The binder covers a mostly helical face of flavin reductase, where exposed aromatic and aliphatic side chains lie among polar and charged ones, with loops at the edges.

Target sequence: MSKSNGNSADRAPLSDLHPVHQHLPRRPSWLCRVCAATWPCPCARMLLRVEYGTDRVALSIYMASQLFDATADLLTLNPDPGPDPRELFDRFLAWTAQPRP

Starting design, an 84-residue minibinder with three helices: SEFERILREIVKYAVEAGGFSLEEIIKMVKNAMLKRLEEVEEELRRRGIEFTEEEAEEVRKKYVPFFKELLEEAREAMRRKEAQ

The two are predicted to dock like this:
């Protein structure tokens, strides 16, 4: 049973944290700062879709930029074996693709 | 390098997935190239290596051929996919 709508005592001032910024990746691990799941977590994906609206191409380009940063960071942390390219694609980009007919 | 290999695989999967236009893939690759070049230049600065615009251009010349090859591979893969 949920006790309340979030724990506002832990929230930073609005000027420092936008709602999208709350579910930001912690670098270099790329875990979500809020929920500790792999970023983008389900919440981050939803918030990003809201922010970009129908501009799916802009979202995909933004997420590709994040993917390249994550690839570099994860290679630095674990160079052998490095991150799996398929997992990275599925995690960062696949969910932004235009739905197929 | 391992980063380049991973990037090549990711672009391959984006083409195969079929939900990204060629223009979109080109923009992704170009954005990645520019960001990677900026990161290399920033890393050199953090190490205390001063460099000129001429030296920065030499770094760009090292990475640009890889990205041009990647773009051509993406274009060819998309042409093959669209021909079917």
């Amino acid at each position: 049973m949920s006790k309340s709508n979030g724990n506002s005592a832990d929230r930073a001032p609005l000027s420092d944290l936008h709602p999208v910024h709350q579910h930001l990746p912690r670098r270099p691990s790329w875990l979500c700062r809020v929920c500790a799941a792999t970023w983008p977590c389900p919440c981050a994906r939803m918030l990003l879709r809201v922010e970009y609206g129908t501009d799916r191409v802009a979202l995909s380009i933004y997420m590709a930029s994040q993917l390249f940063d994550a690839t570099a960071d994860l290679l630095t942390l674990n160079p052998d074996p490095g991150p799996d390219p398929r997992e990275l694609f599925d995690r960062f980009l696949a969910w932004t693709a235009q739905p197929r007919p | 390098s391992e980063f380049e290999r991973i990037l090549r695989e990711i672009v391959k999967y984006a083409v195969e997935a079929g939900g990204f236009s060629l223009e979109e893939i080109i923009k992704m690759v170009k954005n990645a190239m520019l960001k990677r070049l900026e990161e290399v230049e920033e890393e050199l600065r953090r190490r205390g290596i001063e460099f000129t615009e001429e030296e920065a251009e030499e770094v760009r010349k090292k990475y640009v051929p890889f990205f041009k090859e990647l773009l051509e591979e993406a274009r060819e893969a998309m042409r093959r996919k669209e021909a079917q």

Binder helix 1 lies along the target's F68, L75, P85 and F89, the following loop meets target L93 and A97, and helix 2 runs from target R56 toward D69. All structures here are predicted, and every effect on binding is computed from them rather than measured. Each trial makes substitutions in the reference, the best binder so far.

## Trial 1: Helices 1 and 2

Does F3->I/L7->M/A14->I/K35->N make this a weaker binder? Yes, it is predicted to be far weaker. I3 loses the phenylalanine's contact with target T71, and N35 keeps a hydrogen bond to target S65 but gives up the salt bridge to D69. M7 still meets target F68, and I14 gains packing against F89 and L93. The losses may outweigh that gain, but no substitution can be singled out.

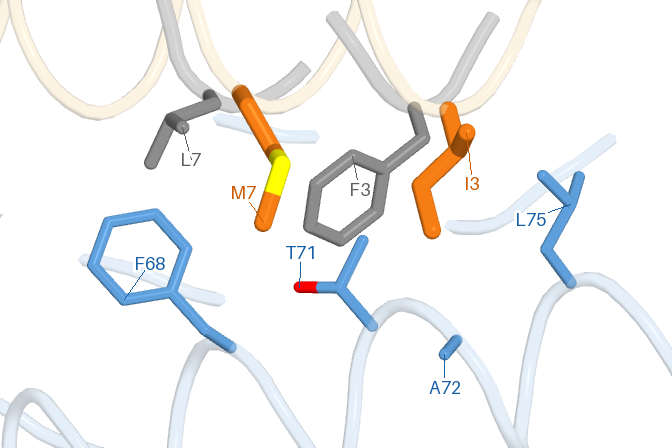
F3->I and L7->M, with old side chains gray, new ones orange, and target F68, T71, A72 and L75 blue. The close-ups each come from a single predicted structure, whose polar contacts are dashed; a bond that most other predictions lack is treated as absent in the text.

## Trial 2: Position 3 and helix 2

Does the F3->M/M33->Y/E39->Y/E42->R variant still hold onto the target as well? Yes, and in the prediction even better. Y39 replaces an acid near target D69 with a ring resting on A72. R42 gains a salt bridge to target D73, although it approaches the target's positive R27. M3 keeps the old contacts, and position 33 stays off the interface. Relief of repulsion plausibly contributes, and all four substitutions enter the reference together.

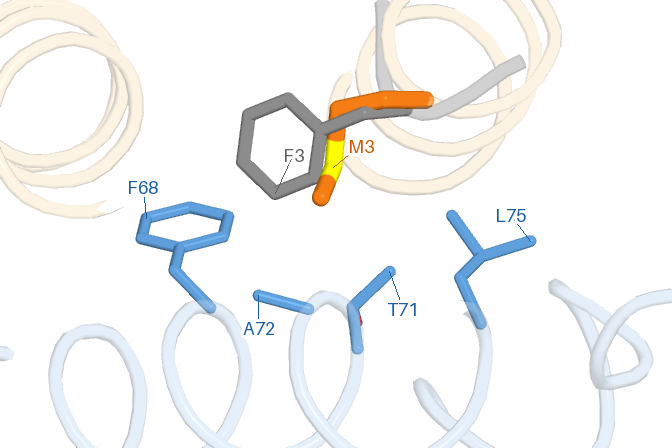
F3->M beside target F68, T71, A72 and L75.

## Trial 3: Smaller or more polar side chains

If we make E2->S/I6->T/F20->I/Y39->K, do we lose affinity? Yes, predicted affinity falls sharply. The binder can no longer be placed reliably, so only the old contacts can guide us. On the target, E2 and I6 cover L75, I6 also reaches T71, P83 and P85, F20 covers F89 and L93, and Y39 meets A72. Too much packing probably disappears at once.

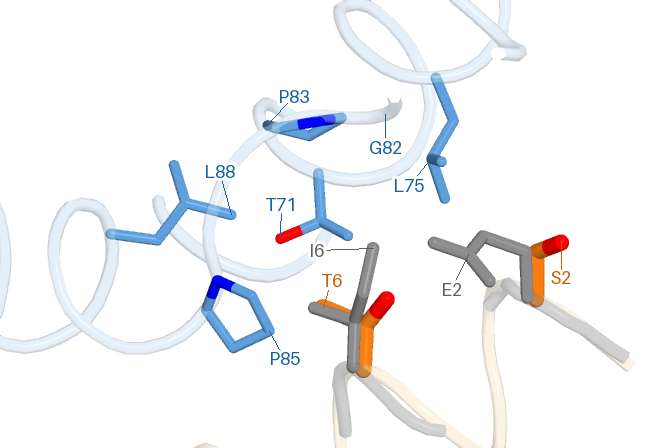
I6->T and E2->S near target T71, L75, P83 and P85.

## Trial 4: New shapes and a reversed charge

Does M3->I/L7->V/F20->L/R42->E help or hurt? It hurts predicted binding badly, again leaving the placement uncertain. The first three substitutions stay hydrophobic but reshape side chains that fit against target L75, F68 and F89, while the fourth puts an acid where arginine pairs with target D73. Any of these could matter.

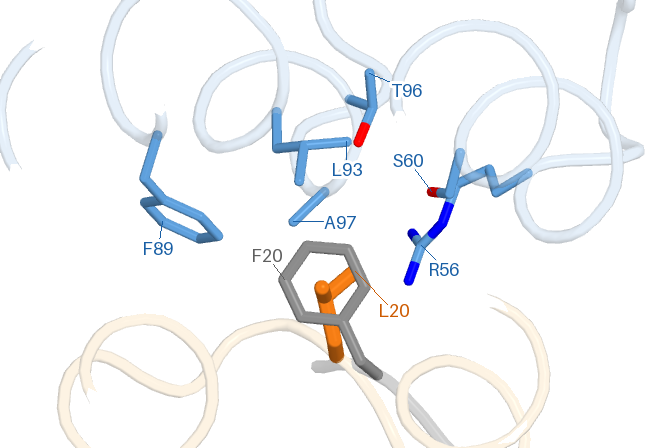
F20->L near target F89, L93, T96 and A97.

## Trial 5: An amide in the loop

Does F20->Q alone weaken binding? Yes, the modelled binding is far weaker. The phenylalanine nestles against target F89, L93 and A97, whereas glutamine only grazes this patch. Hydrogen bonds from binder G19 to target Q98 and binder E24 to target S60 also vanish. The ring appears both to cover a hydrophobic surface and to position its neighbors.

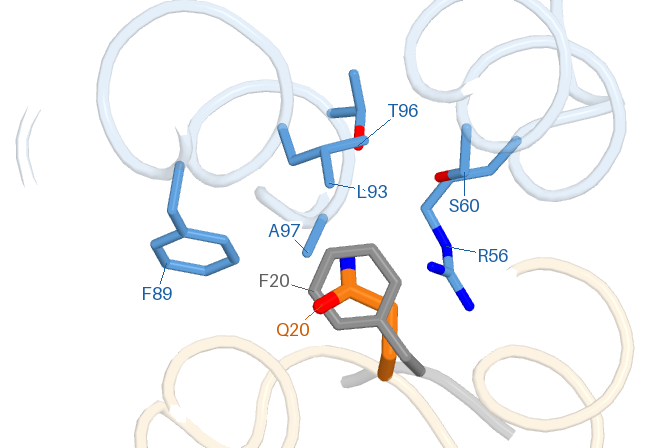
F20->Q among target S60, F89, L93 and A97.

## Trial 6: A shorter acid

Does the E24->D variant hold on as well as before? No, it is expected to hold far less well. Aspartate keeps the salt bridge to target R56 but loses the packing on V57 and the hydrogen bond to S60. Since the charge is unchanged, glutamate's extra reach is the likely difference.

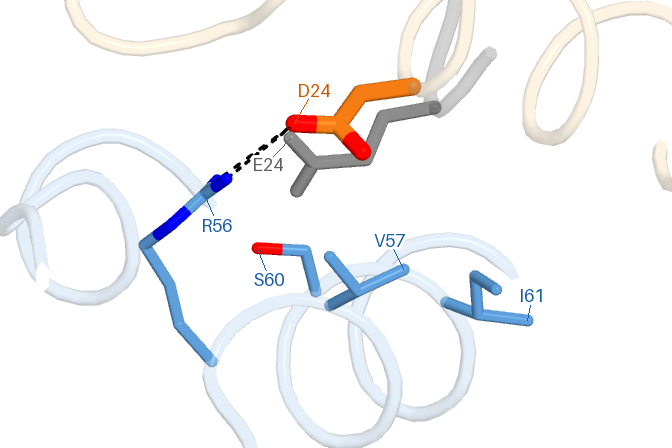
E24->D beside target R56, V57, S60 and I61.

## Trial 7: Proline in the loop

If we make G18->P, do we lose affinity? No, predicted affinity is about the same. Either residue only brushes target A97. The backbone hydrogen bond between binder G19 and target Q98 disappears, which suggests it is dispensable. With no gain, the reference keeps G18.

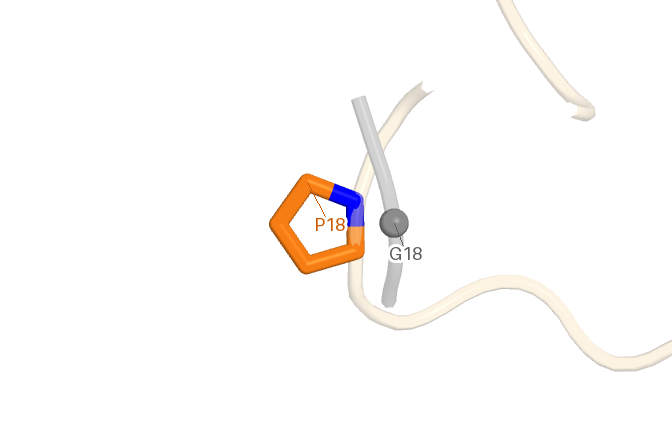
G18->P, with no target residue near enough to draw.

## Trial 8: An added hydroxyl

Does F51->Y help or hurt? It helps predicted binding, and Y51 joins the reference. Neither ring makes steady contact with the target from this loop. Elsewhere, binder M28 regains a contact with target S60, but the contacts do not really explain the improvement.

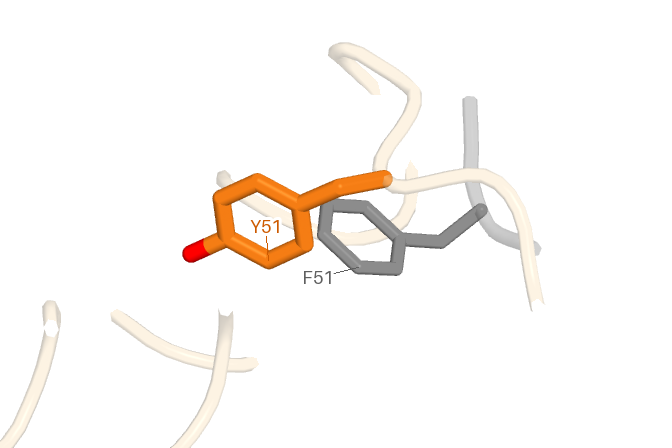
F51->Y, with the old binder laid onto the new pose and no target residue near enough to draw.

## Trial 9: Around target F68

Does M3->L/A32->V make a weaker binder? No, computed binding is essentially unchanged. L3 lets go of target A72 while keeping F68, T71 and L75, and V32 adds target A64 to the alanine's contact with F68. These small hydrophobic changes may cancel, or each may matter little. The reference stands.

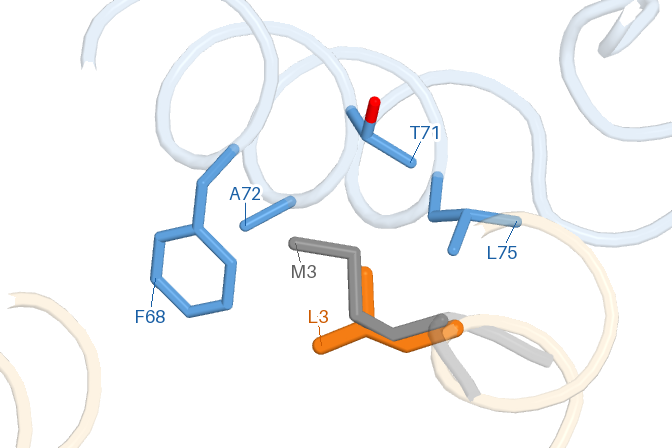
M3->L by target F68, T71, A72 and L75, with the old binder laid onto the new pose.

## Trial 10: Hydrophobic residues on helix 2

Does the K27->L/N31->I variant still hold on as well? Yes, and it is predicted to hold better. L27 lies against target I61, as the lysine does. Where asparagine only skims target S65, I31 packs against both S65 and F68, and binder Y39 gains a hydrogen bond to target T76. A broader hydrophobic face probably helps, though we cannot divide the credit. Both substitutions enter the reference.

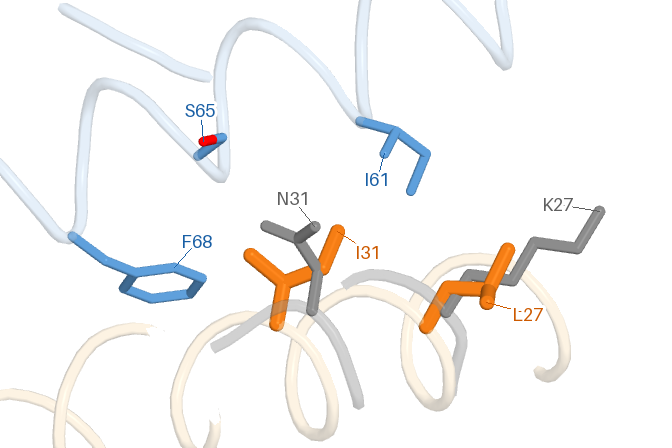
N31->I and K27->L against target I61, S65 and F68.

## Trial 11: Serine at 35

If we make K35->S, does affinity drop? No, it is roughly kept in the model. The lysine lies across target S65, F68 and D69 and forms a salt bridge with D69, while serine simply hydrogen-bonds to that acid. A neutral partner for D69 seems sufficient, but the reference retains K35.

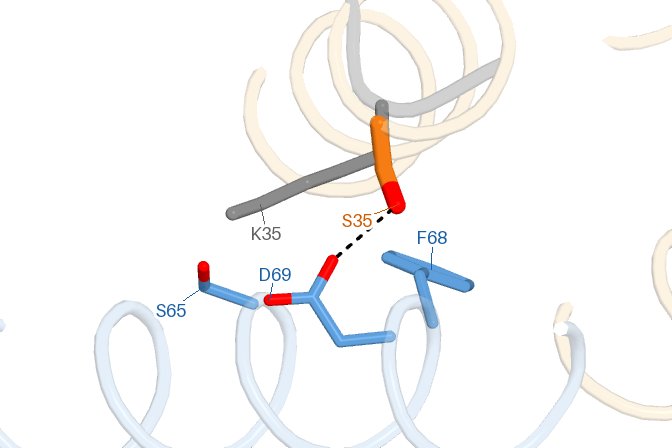
K35->S beside target S65, F68 and D69.

## Trial 12: Proline at 35

Does K35->P help or hurt? It greatly hurts predicted binding. Proline keeps none of the lysine's target contacts, and binder I31 loses target F68. Lacking a backbone NH, proline may also distort helix 2, besides leaving target D69 without its partner.

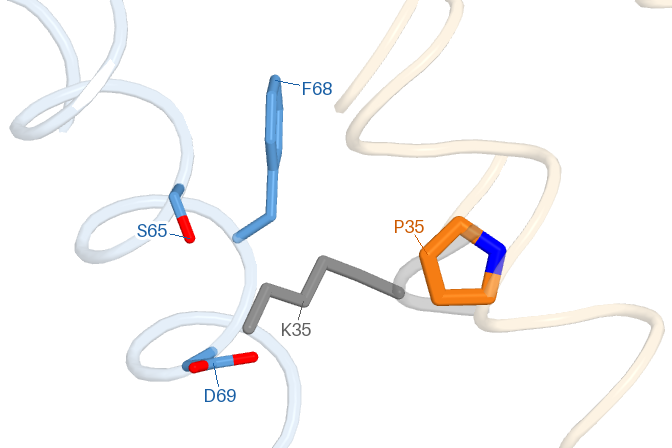
K35->P near target S65, F68 and D69.

## Trial 13: Aspartate at 35

Does K35->D make the binder weaker? Yes, far weaker by prediction. A salt bridge to target D69 becomes a meeting of negative charges, and binder Y39 loses its hold on target A72 and T76. Repulsion plausibly pushes this stretch of helix away, which neutral serine would not do.

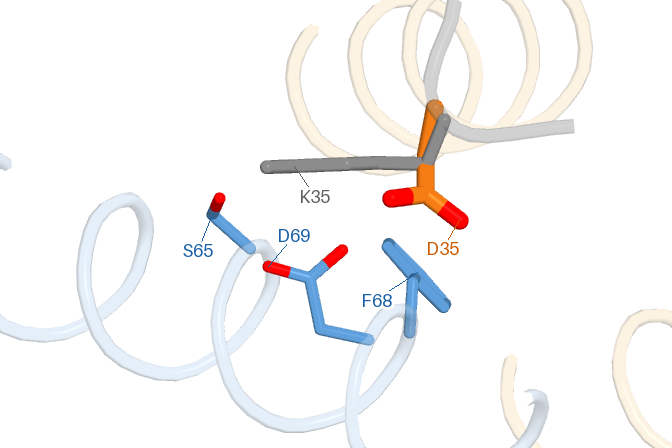
K35->D with target S65, F68 and D69.

## Trial 14: The loop and early helix 2

Does the G19->M/E24->L variant hold on as well as the reference? Yes, about as well in the prediction, so the reference stays. L24 trades the glutamate's contacts with target R56, V57 and S60 for packing on I61. M19 trades a backbone hydrogen bond for packing on target A97 and Q98. The salt bridge is thus not always required: new hydrophobic contacts may supply compensation that D24 lacks.

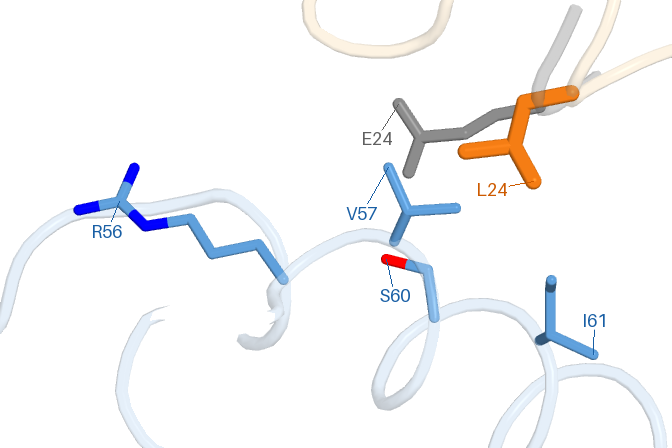
E24->L beside target R56, V57, S60 and I61.

## Trial 15: Position 3 and the face of helix 2

If we make M3->F/M28->A/I31->R/Y39->E, do we lose affinity? Yes, computed affinity falls. F3 adds a contact with target F68, but R31 loses that ring. A28 scarcely reaches the target surface that methionine covers at S60, I61, A64 and L93. E39 gives up target A72 and T76 and again sets an acid near D69. The combined losses on helix 2 are the likely cause.

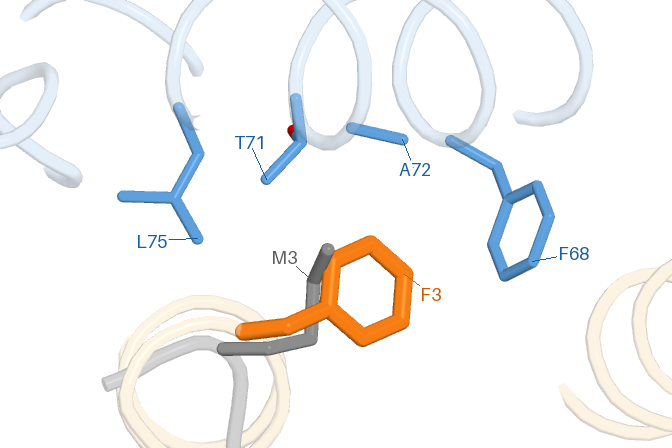
M3->F against target F68, T71, A72 and L75.

## Trial 16: Helices 1 and 3

Does L7->I/A77->L help or hurt? Neither, as predicted binding hardly moves. I7 meets target F68 just as leucine does, and position 77, on helix 3, stays clear of the target. Neighboring contacts shift without evident net benefit, and neither substitution is kept.

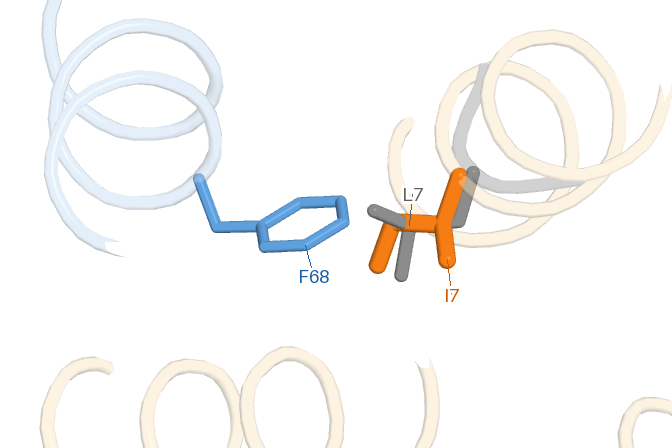
L7->I beside target F68.

## Trial 17: Trimming helix 1, with arginine at 35

Does I6->V/A14->S/E16->A/K35->R weaken the binder? Yes, it is modelled as weaker. V6 retains target T71 and P85 but loses L75 and P83. S14 puts a hydroxyl near the target's hydrophobic F89 and L93, and A16 drops a glancing contact with target R86. Because R35 preserves the salt bridge to target D69, suspicion leans toward helix 1, though no substitution is isolated.

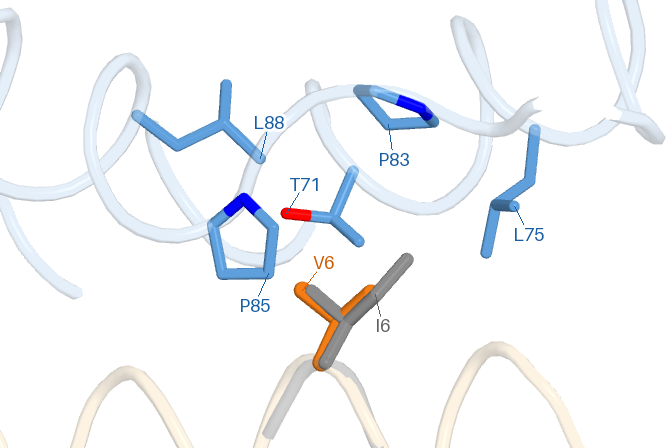
I6->V among target T71, L75, P83, P85 and L88.

## Trial 18: Valine at 6, proline at 35

Does the I6->V/K35->P variant hold on as well as before? No, its predicted hold is far poorer. V6 again falls short of target L75 and P83, and P35 abandons target S65, F68 and D69. Proline alone already brings a large predicted loss, so we learn little about the valine's own cost.

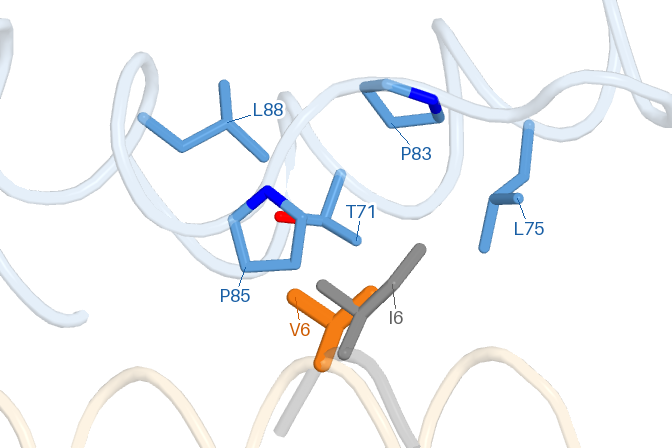
I6->V near target T71, L75, P83 and P85.

## Trial 19: Positions 19 and 27

If we make G19->F/L27->M, do we lose affinity? No, expected affinity stays about level, and the reference is unchanged. M27 keeps the contact with target I61. F19 rests on target A97 but loses the backbone hydrogen bond to Q98, while binder F20 slips off target L93 and T96. The new packing may merely replace what it displaces.

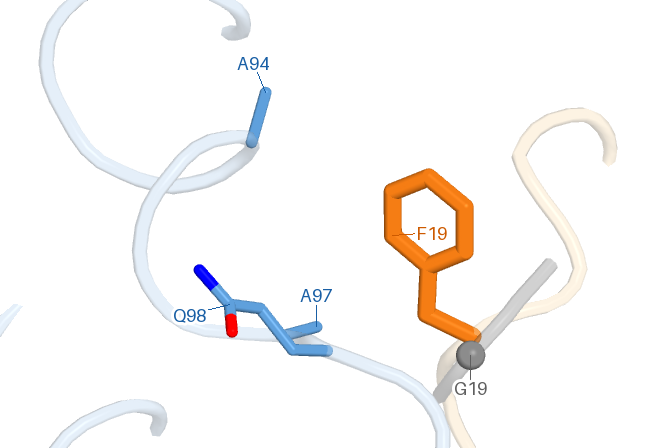
G19->F near target A94, A97 and Q98.

## What this target wants

The best design is the reference from trial 10. It carries F3->M/K27->L/N31->I/M33->Y/E39->Y/E42->R/F51->Y, has a confidently modelled interface, and is predicted to bind far better than the start.

Final sequence: SEMERILREIVKYAVEAGGFSLEEIILMVKIAYLKRLEYVERELRRRGIEYTEEEAEEVRKKYVPFFKELLEEAREAMRRKEAQ

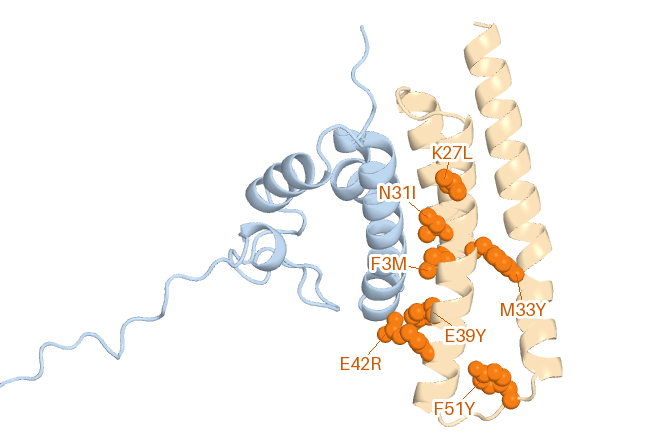
The final complex, with the target pale blue, the binder pale orange, and side chains that differ from the start as orange spheres.

The predictions favor a broad hydrophobic face with well-placed polar partners. On helix 1, that means sizeable nonpolar residues at 3, 6 and 7 against target F68, T71, L75 and P85. Binder I10, Y13 and A17 extend this face, though they are untested. In the loop, the predictions favor aromatic F20 against target F89, L93 and A97, while binder positions 18 and 19 are more permissive.

On helix 2, they favor hydrophobic L27, M28 and I31 over target I61, A64 and F68, and Y39 by target A72 and T76, although this evidence comes from grouped substitutions. Binder position 24 suits a glutamate that reaches target R56, V57 and S60, with leucine tolerated alongside M19. Position 35 suits a partner for target D69, whether lysine or serine.

The predictions argue against glutamine at 20, a shortened acid at 24, proline or aspartate facing target D69 from position 35, and trimming several packing side chains at once.